# Side-chain swaps in a minibinder against HU-beta

The target is the DNA-binding protein HU-beta from Pseudoalteromonas.

Target sequence: MNKSQLVEHIAKNNDMSKTTAKRVVDSLVTTITQSLSEGDLVQLPGFGSFSLSYHPEKQGRNPQTGEEITIAGQNKVAFKAGSKLKSAMNE

Starting binder sequence: SVMTPAERAELRRLAAEIERDLLAATPDERERREIERDVAIGLARALDVAESAQTRFRLLAARAILAGNKPAARKLDRFLQLYERILERKRRQQ

Predicted structure:
């Protein structure tokens, strides 16, 4: 399912104009991205939450040379499914 | 004025109906308080014709959609369509 199909489904399922449905989807994506970039988490009750997790710098090994290397720390985006979403997948 | 008295009254009426429909589907007390706060803040900003109100009500619409709350989603569509017209009018006056 692509974005256009998602927007169409949302509009039909909610008796909503396609214009509003598209703007809601676009705002959701933009707002989640912006909030995460500012260090805030995003909670969508009944669905789940989005957050950043920091994975610190660590030592690894170059698989071709065997030399110890430093793997830079990085932020990773995480989604945690809420209990209602998890339950729906197992009904 | 950018917003007519009739438009102001309609936004207030729709916001009250939206809140009622969202709360009707929300048993958790913490979530209910969040909905009330979000609607109150969003309406106050909409009555001041602040663009930030648009994002707030779009996120409330996302909440309604994710919950399958069709009555709330329909009214949020009406609210957002009306508010877009008001914002467009404000832009033309600048």
């Amino acid at each position: 399912m692509n974005k256009s199909q998602l927007v169409e489904h949302i509009a039909k399922n909610n008796d909503m104009s396609k214009t509003t449905a598209k703007r809601v989807v676009d705002s959701l994506v933009t707002t989640i991205t912006q909030s995460l970039s500012e260090g805030d988490l995003v909670q969508l009750p009944g669905f789940g939450s989005f957050s950043l997790s920091y994975h610190p710098e660590k030592q690894g090994r170059n698989p071709q040379t065997g030399e110890e290397i430093t793997i830079a720390g990085q932020n990773k985006v995480a989604f945690k499914a809420g209990s209602k979403l998890k339950s729906a997948m197992n009904e | 004025s950018v917003m007519t008295p009739a438009e102001r009254a309609e936004l207030r009426r729709l916001a009250a109906e939206i809140e009622r429909d969202l709360l009707a589907a929300t048993p958790d007390e913490r979530e209910r308080r969040e909905i009330e706060r979000d609607v109150a803040i969003g309406l106050a900003r909409a009555l001041d014709v602040a663009e930030s109100a648009q994002t707030r009500f779009r996120l409330l619409a996302a909440r309604a959609i994710l919950a399958g709350n069709k009555p709330a989603a329909r009214k949020l569509d009406r609210f957002l369509q009306l508010y877009e017209r008001i914002l467009e009018r404000k832009r033309r006056q600048q």

All structures and binding changes described here are computational predictions, and none is confirmed by measurement.

1. The A61S/R63N substitution is predicted to reduce affinity sharply relative to the baseline, meaning the best design so far, here the starting binder. Both positions lie in binder helix 3, where A61 rests against target V24 and R63 has no steady contact. The mutant has no reliable bound pose. A hydroxyl may be unwelcome beside the nonpolar valine, but the two swaps cannot be separated.

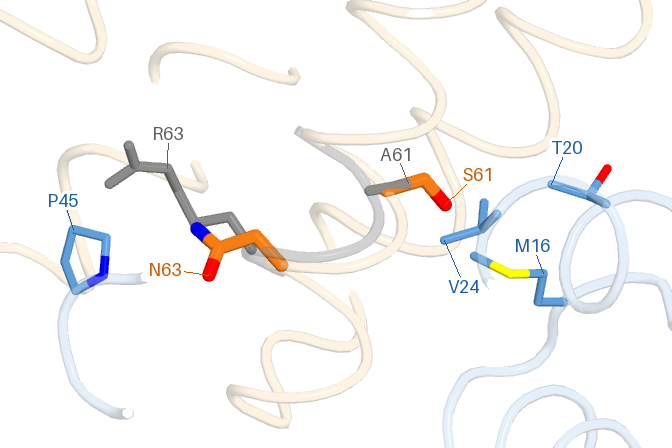
A61S/R63N laid onto the baseline pose near target M16, T20, V24 and P45, with old side chains gray, new ones orange and target residues blue. Here and below, any dashes link polar atoms that lie close in one sampled model; the description keeps to bonds found in a majority of the models.

2. As for R58H, the binder ends up binding far worse in the prediction. R58, in helix 3, lies along target R23, V24 and S27 and hydrogen-bonds to S27. Histidine should ease the repulsion between the arginines, yet the complex can no longer be modelled with confidence. Its short, rigid ring may be unable to follow the target helix as a flexible chain does.

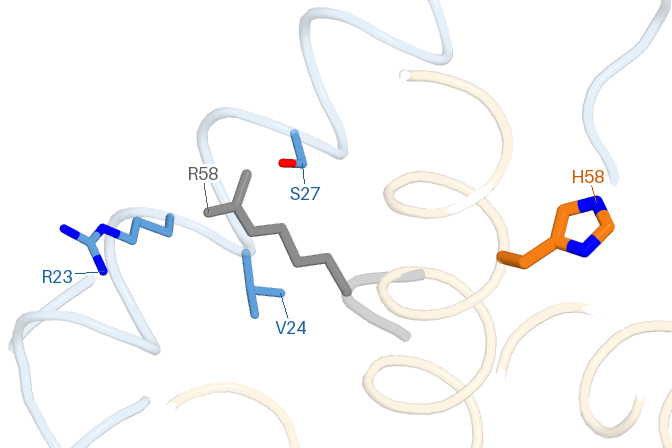
R58H laid onto the baseline pose beside target R23, V24 and S27.

3. In this mutant, A62W/R74K renders the binder much less sticky by computation. A62, in helix 3, meets target L28, while R74, in helix 4, forms a salt bridge with target D15. No dependable pose remains. Lysine keeps the positive charge, so tryptophan crowding an alanine-sized space is the more obvious suspect, though neither swap is tested alone.

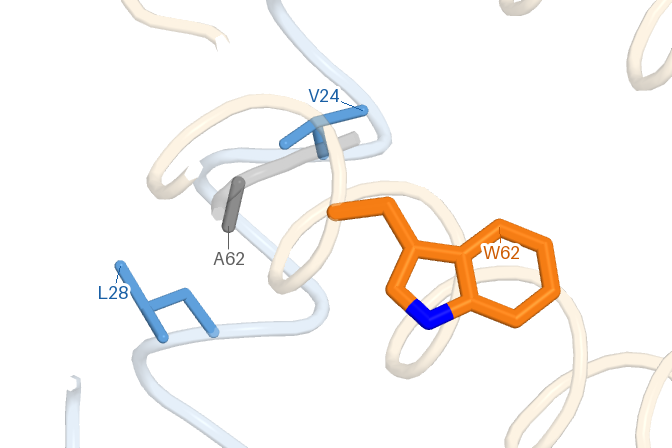
A62W laid onto the baseline pose beside target V24 and L28.

4. The E34Y/L66H/E84T substitution greatly lowers predicted affinity. In the baseline, E34 of helix 2 has no lasting contact, E84 of helix 4 only grazes target R23, and L66 of helix 3 packs against L44 on a target strand. The mutant's placement is uncertain. A polar histidine could spoil the hydrophobic contact with L44, but the other swaps may contribute.

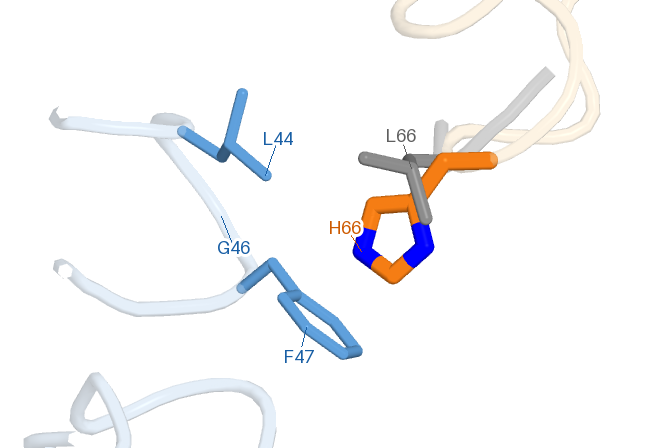
L66H laid onto the baseline pose near target L44, G46 and F47.

5. With R63Y, the binder is expected to bind far worse. R63 has no steady partner on the target, yet the mutant finds no convincing pose, so the contacts do not explain the loss. R63 is also replaced in mutant 1, which leaves A61S in doubt as the cause there.

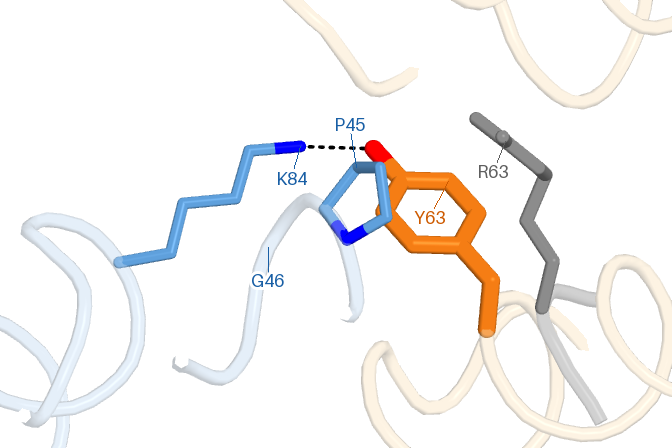
R63Y with target P45, G46 and K84.

6. I65V makes the modelled binder much less sticky. I65, in helix 3, nestles against target I10 and M16, and with valine no trustworthy complex emerges. The swap removes just one carbon, which suggests that this hydrophobic patch needs the full reach of isoleucine.

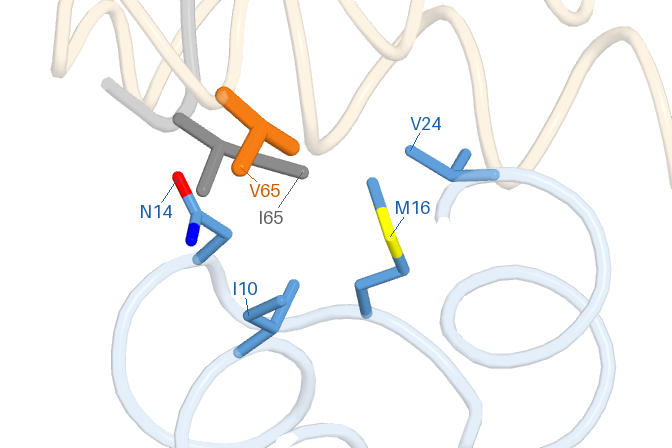
I65V with target I10, N14, M16 and V24.

7. The A62V/K70N/E84W substitution is computed to weaken affinity severely. A62 faces target L28, K70 of helix 4 hydrogen-bonds to the backbone of target N13, and E84 brushes target R23. The mutant cannot be placed reliably. Valine may crowd L28, or asparagine may fall short of N13. Both mutants that enlarge A62 fare badly, but each carries other swaps.

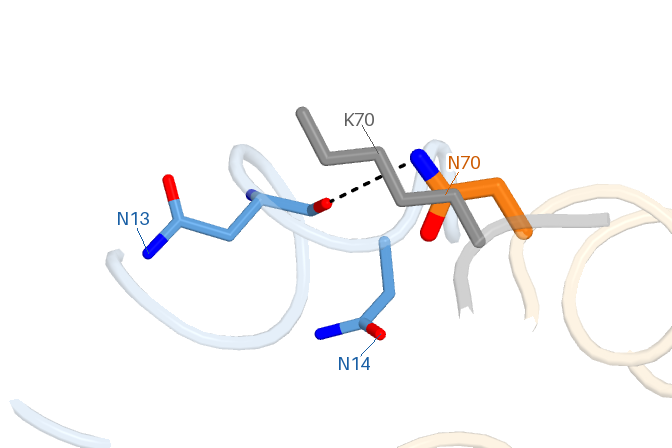
K70N with target N13 and N14.

8. As for R45E, the binder ends up with better predicted binding. Neither arginine nor glutamate at this helix 2 position touches the target steadily, so direct contacts give no explanation. A more negative binder may suit a basic DNA-binding protein, or the swap may steady the binder's own fold. R45E joins the baseline.

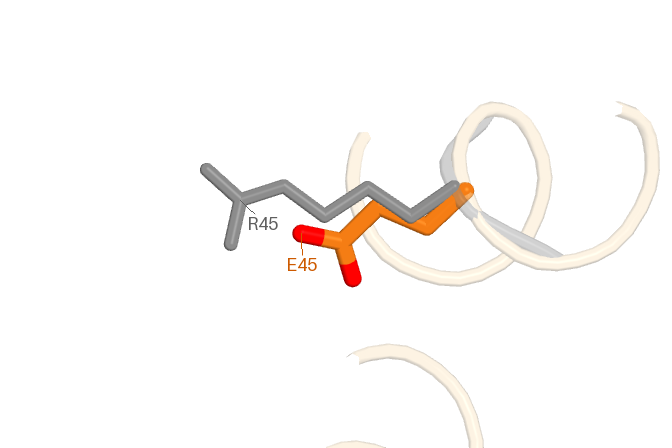
R45E, with no target residue close enough to be drawn.

9. I65Y leaves the binder far less sticky in the prediction. The isoleucine's fit against target I10 and M16 gives way to a complex with no well-defined pose. Tyrosine is probably too bulky, and it brings a hydroxyl to a greasy patch. Together with I65V, this points to a site with narrow limits on size and shape.

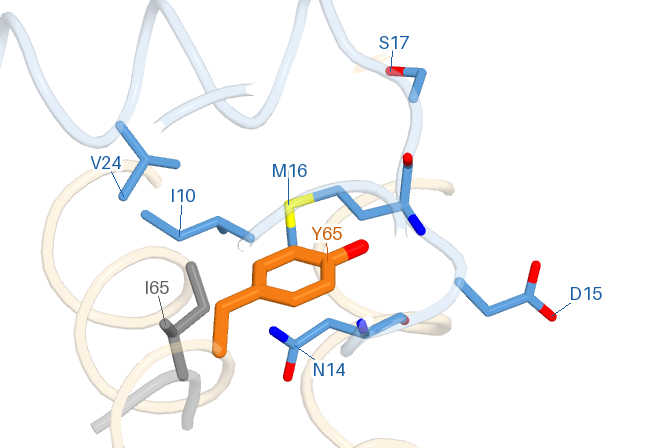
I65Y laid onto the baseline pose near target I10, N14, D15, M16, S17 and V24.

10. The Q54R/R58E substitution enhances predicted affinity. In helix 3, E58 keeps the arginine's packing against target R23, V24 and S27, hydrogen-bonds to S27, and removes a positive charge beside R23. Position 54, previously out of contact, now puts its own positive charge near R23. Glutamate therefore looks the likelier source of the gain, offering both a suitable charge and a flexibility that histidine lacks, but it is not isolated. Both swaps enter the baseline.

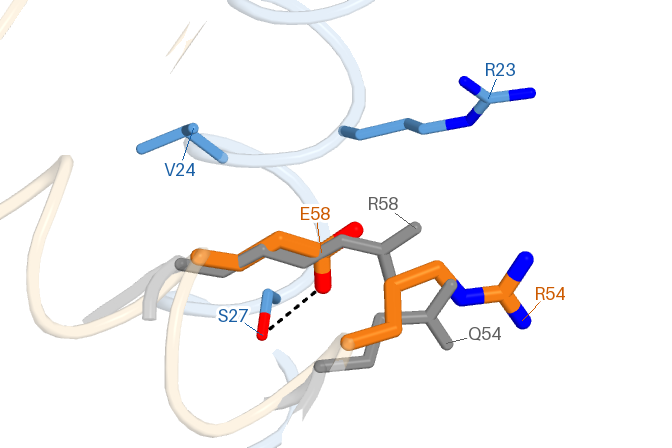
Q54R/R58E with target R23, V24 and S27.

11. With L59M/L66I/Y83F, the binder is expected to bind better. M59, in helix 3, touches target L28 and T31 just as leucine does, and position 83, in helix 4, has no steady contact before or after. The clearest change is at 66, where isoleucine keeps target L44 and also reaches G46 and F47. Its branched shape may fit this nonpolar strand and loop more fully, although the gain belongs to the swaps as a group. All three are carried forward.

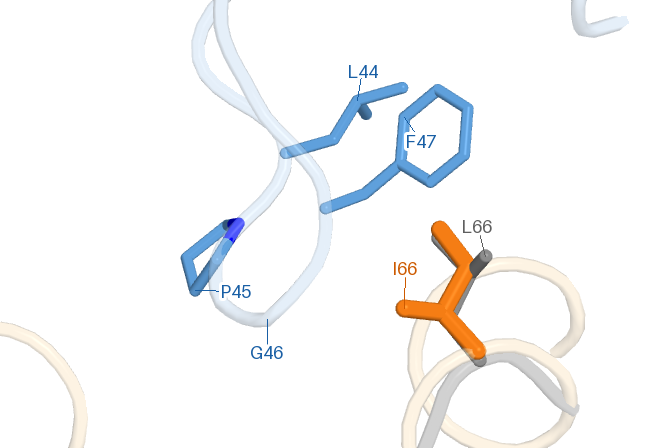
L66I with target L44, P45, G46 and F47.

12. E84T leaves the modelled binder about as sticky as before. In the current baseline, E84 forms a salt bridge with target R23, whereas threonine hardly reaches that residue. The bridge appears dispensable, perhaps because exposed charges are nearly as well satisfied by water. This also makes E84T a less likely cause of the loss in mutant 4. The baseline keeps E84.

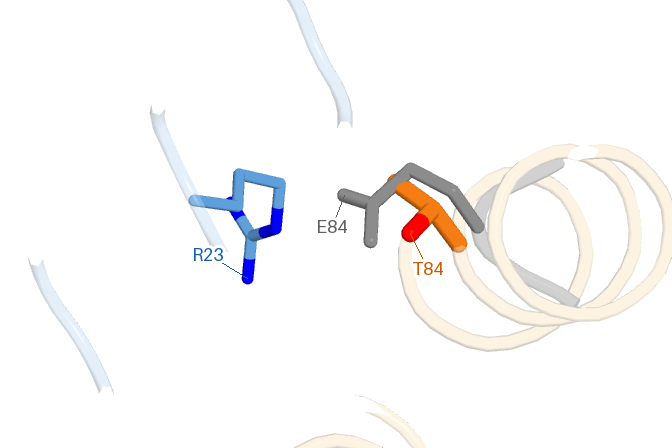
E84T with target R23.

13. The I66V substitution is predicted to reduce affinity. Isoleucine packs against target L44, G46 and F47, while valine only skims P45 and F47. Valine has the same branch near the backbone, so the loss suggests that length matters as well as shape. I66 stays.

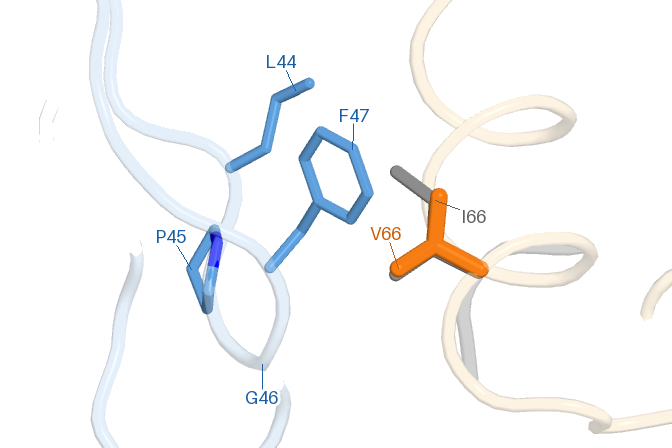
I66V with target L44, P45, G46 and F47.

14. As for E58D/D77S, the binder ends up with much worse computed binding. D58 still hydrogen-bonds to target S27, but touches V24 in place of R23. In helix 4, D77 packs against target M16, S17 and T20, and hydrogen-bonds to the S17 backbone and to the S17 and T20 side chains. Serine keeps only the M16 contact. Elsewhere, binder I66 loses its packing on target G46, and binder R74 its packing on target D15. The carboxylate of D77 plausibly anchors the binder where the target loop turns into a helix, though the shorter chain at 58 may share the blame.

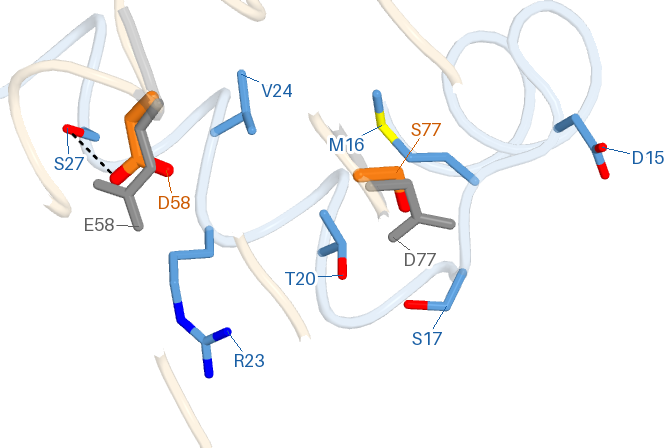
E58D/D77S with target D15, M16, S17, T20, R23, V24 and S27.

15. E31N makes the binder no more or less sticky in the prediction. Glutamate and asparagine at this helix 2 position both lean on P45 in a target loop. Proline has no charge to pair with, so the contact probably has little use for an acid. The baseline is unchanged.

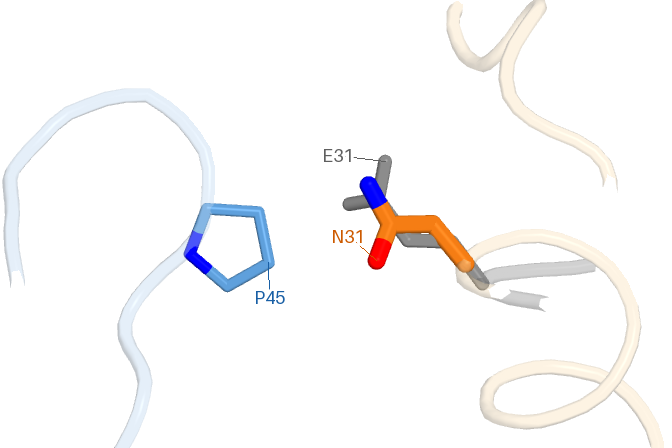
E31N with target P45.

16. The E31V substitution is essentially neutral for predicted affinity. Valine also rests on target P45, with no evident reward for being hydrophobic. Charged, polar and nonpolar side chains all serve here, as might be expected at the rim of an interface. E31 is retained.

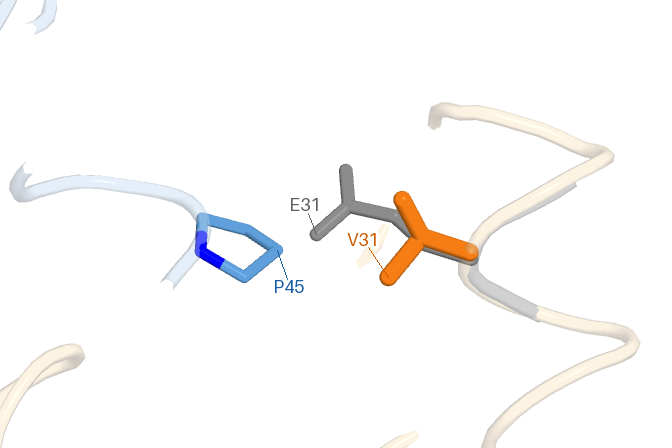
E31V with target P45.

17. With E84F, the binder is expected to bind about as well as before. Phenylalanine still lies against target R23 but cannot form the salt bridge. Since threonine does equally well with little contact, position 84 seems to contribute little in this baseline. The swap is not kept.

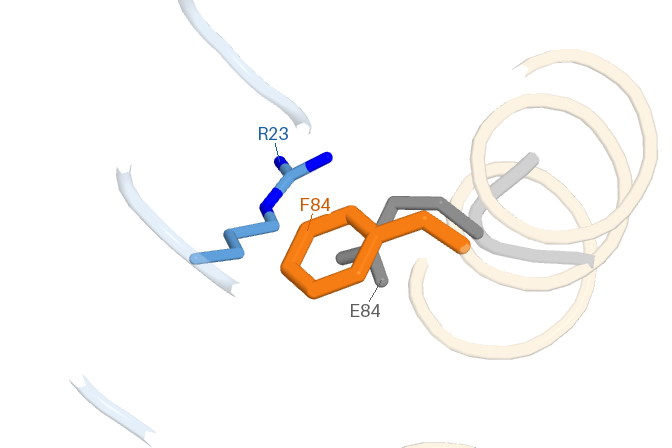
E84F with target R23.

The best design overall is mutant 11, which carries R45E/Q54R/R58E/L59M/L66I/Y83F. It is predicted to bind far better than the starting binder, with a confidently modelled interface.

Final binder sequence: SVMTPAERAELRRLAAEIERDLLAATPDERERREIERDVAIGLAEALDVAESARTRFEMLAARAIIAGNKPAARKLDRFLQLFERILERKRRQQ

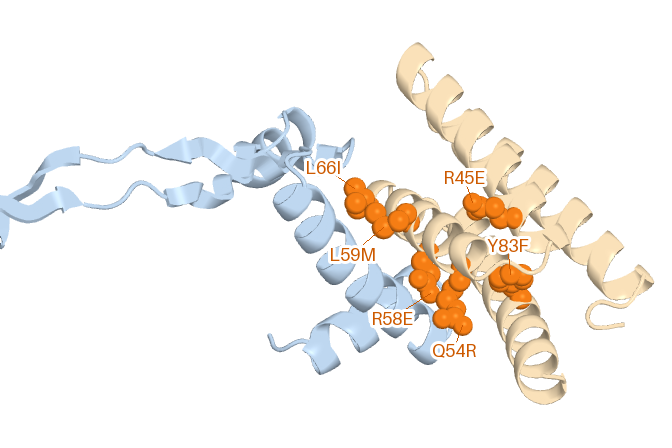
The final complex, with the target pale blue, the binder pale orange and the side chains that differ from the start as orange spheres.

Against HU-beta, the predictions favor closely fitted nonpolar side chains along binder helix 3. Isoleucine suits position 65, against target I10 and M16, and position 66, against target L44, G46 and F47. Valine is disfavored at both, as is tyrosine at 65. The best design also has methionine at 59, over target L28 and T31, and alanine at 62, which is probably best kept small.

Around these, the predictions favor glutamate at binder position 58, beside target R23 and S27, and aspartate at 77, bonded to target S17 and T20, with R74 paired to target D15. The evidence for each comes from combined swaps. Histidine at 58 is disfavored even alone, and shortening 58 and 77 together is costly. Positions 31 and 84 accept varied side chains in the best design. A lack of contact does not make a position free to change, however, since the predictions favor glutamate at 45 and strongly disfavor tyrosine in place of R63.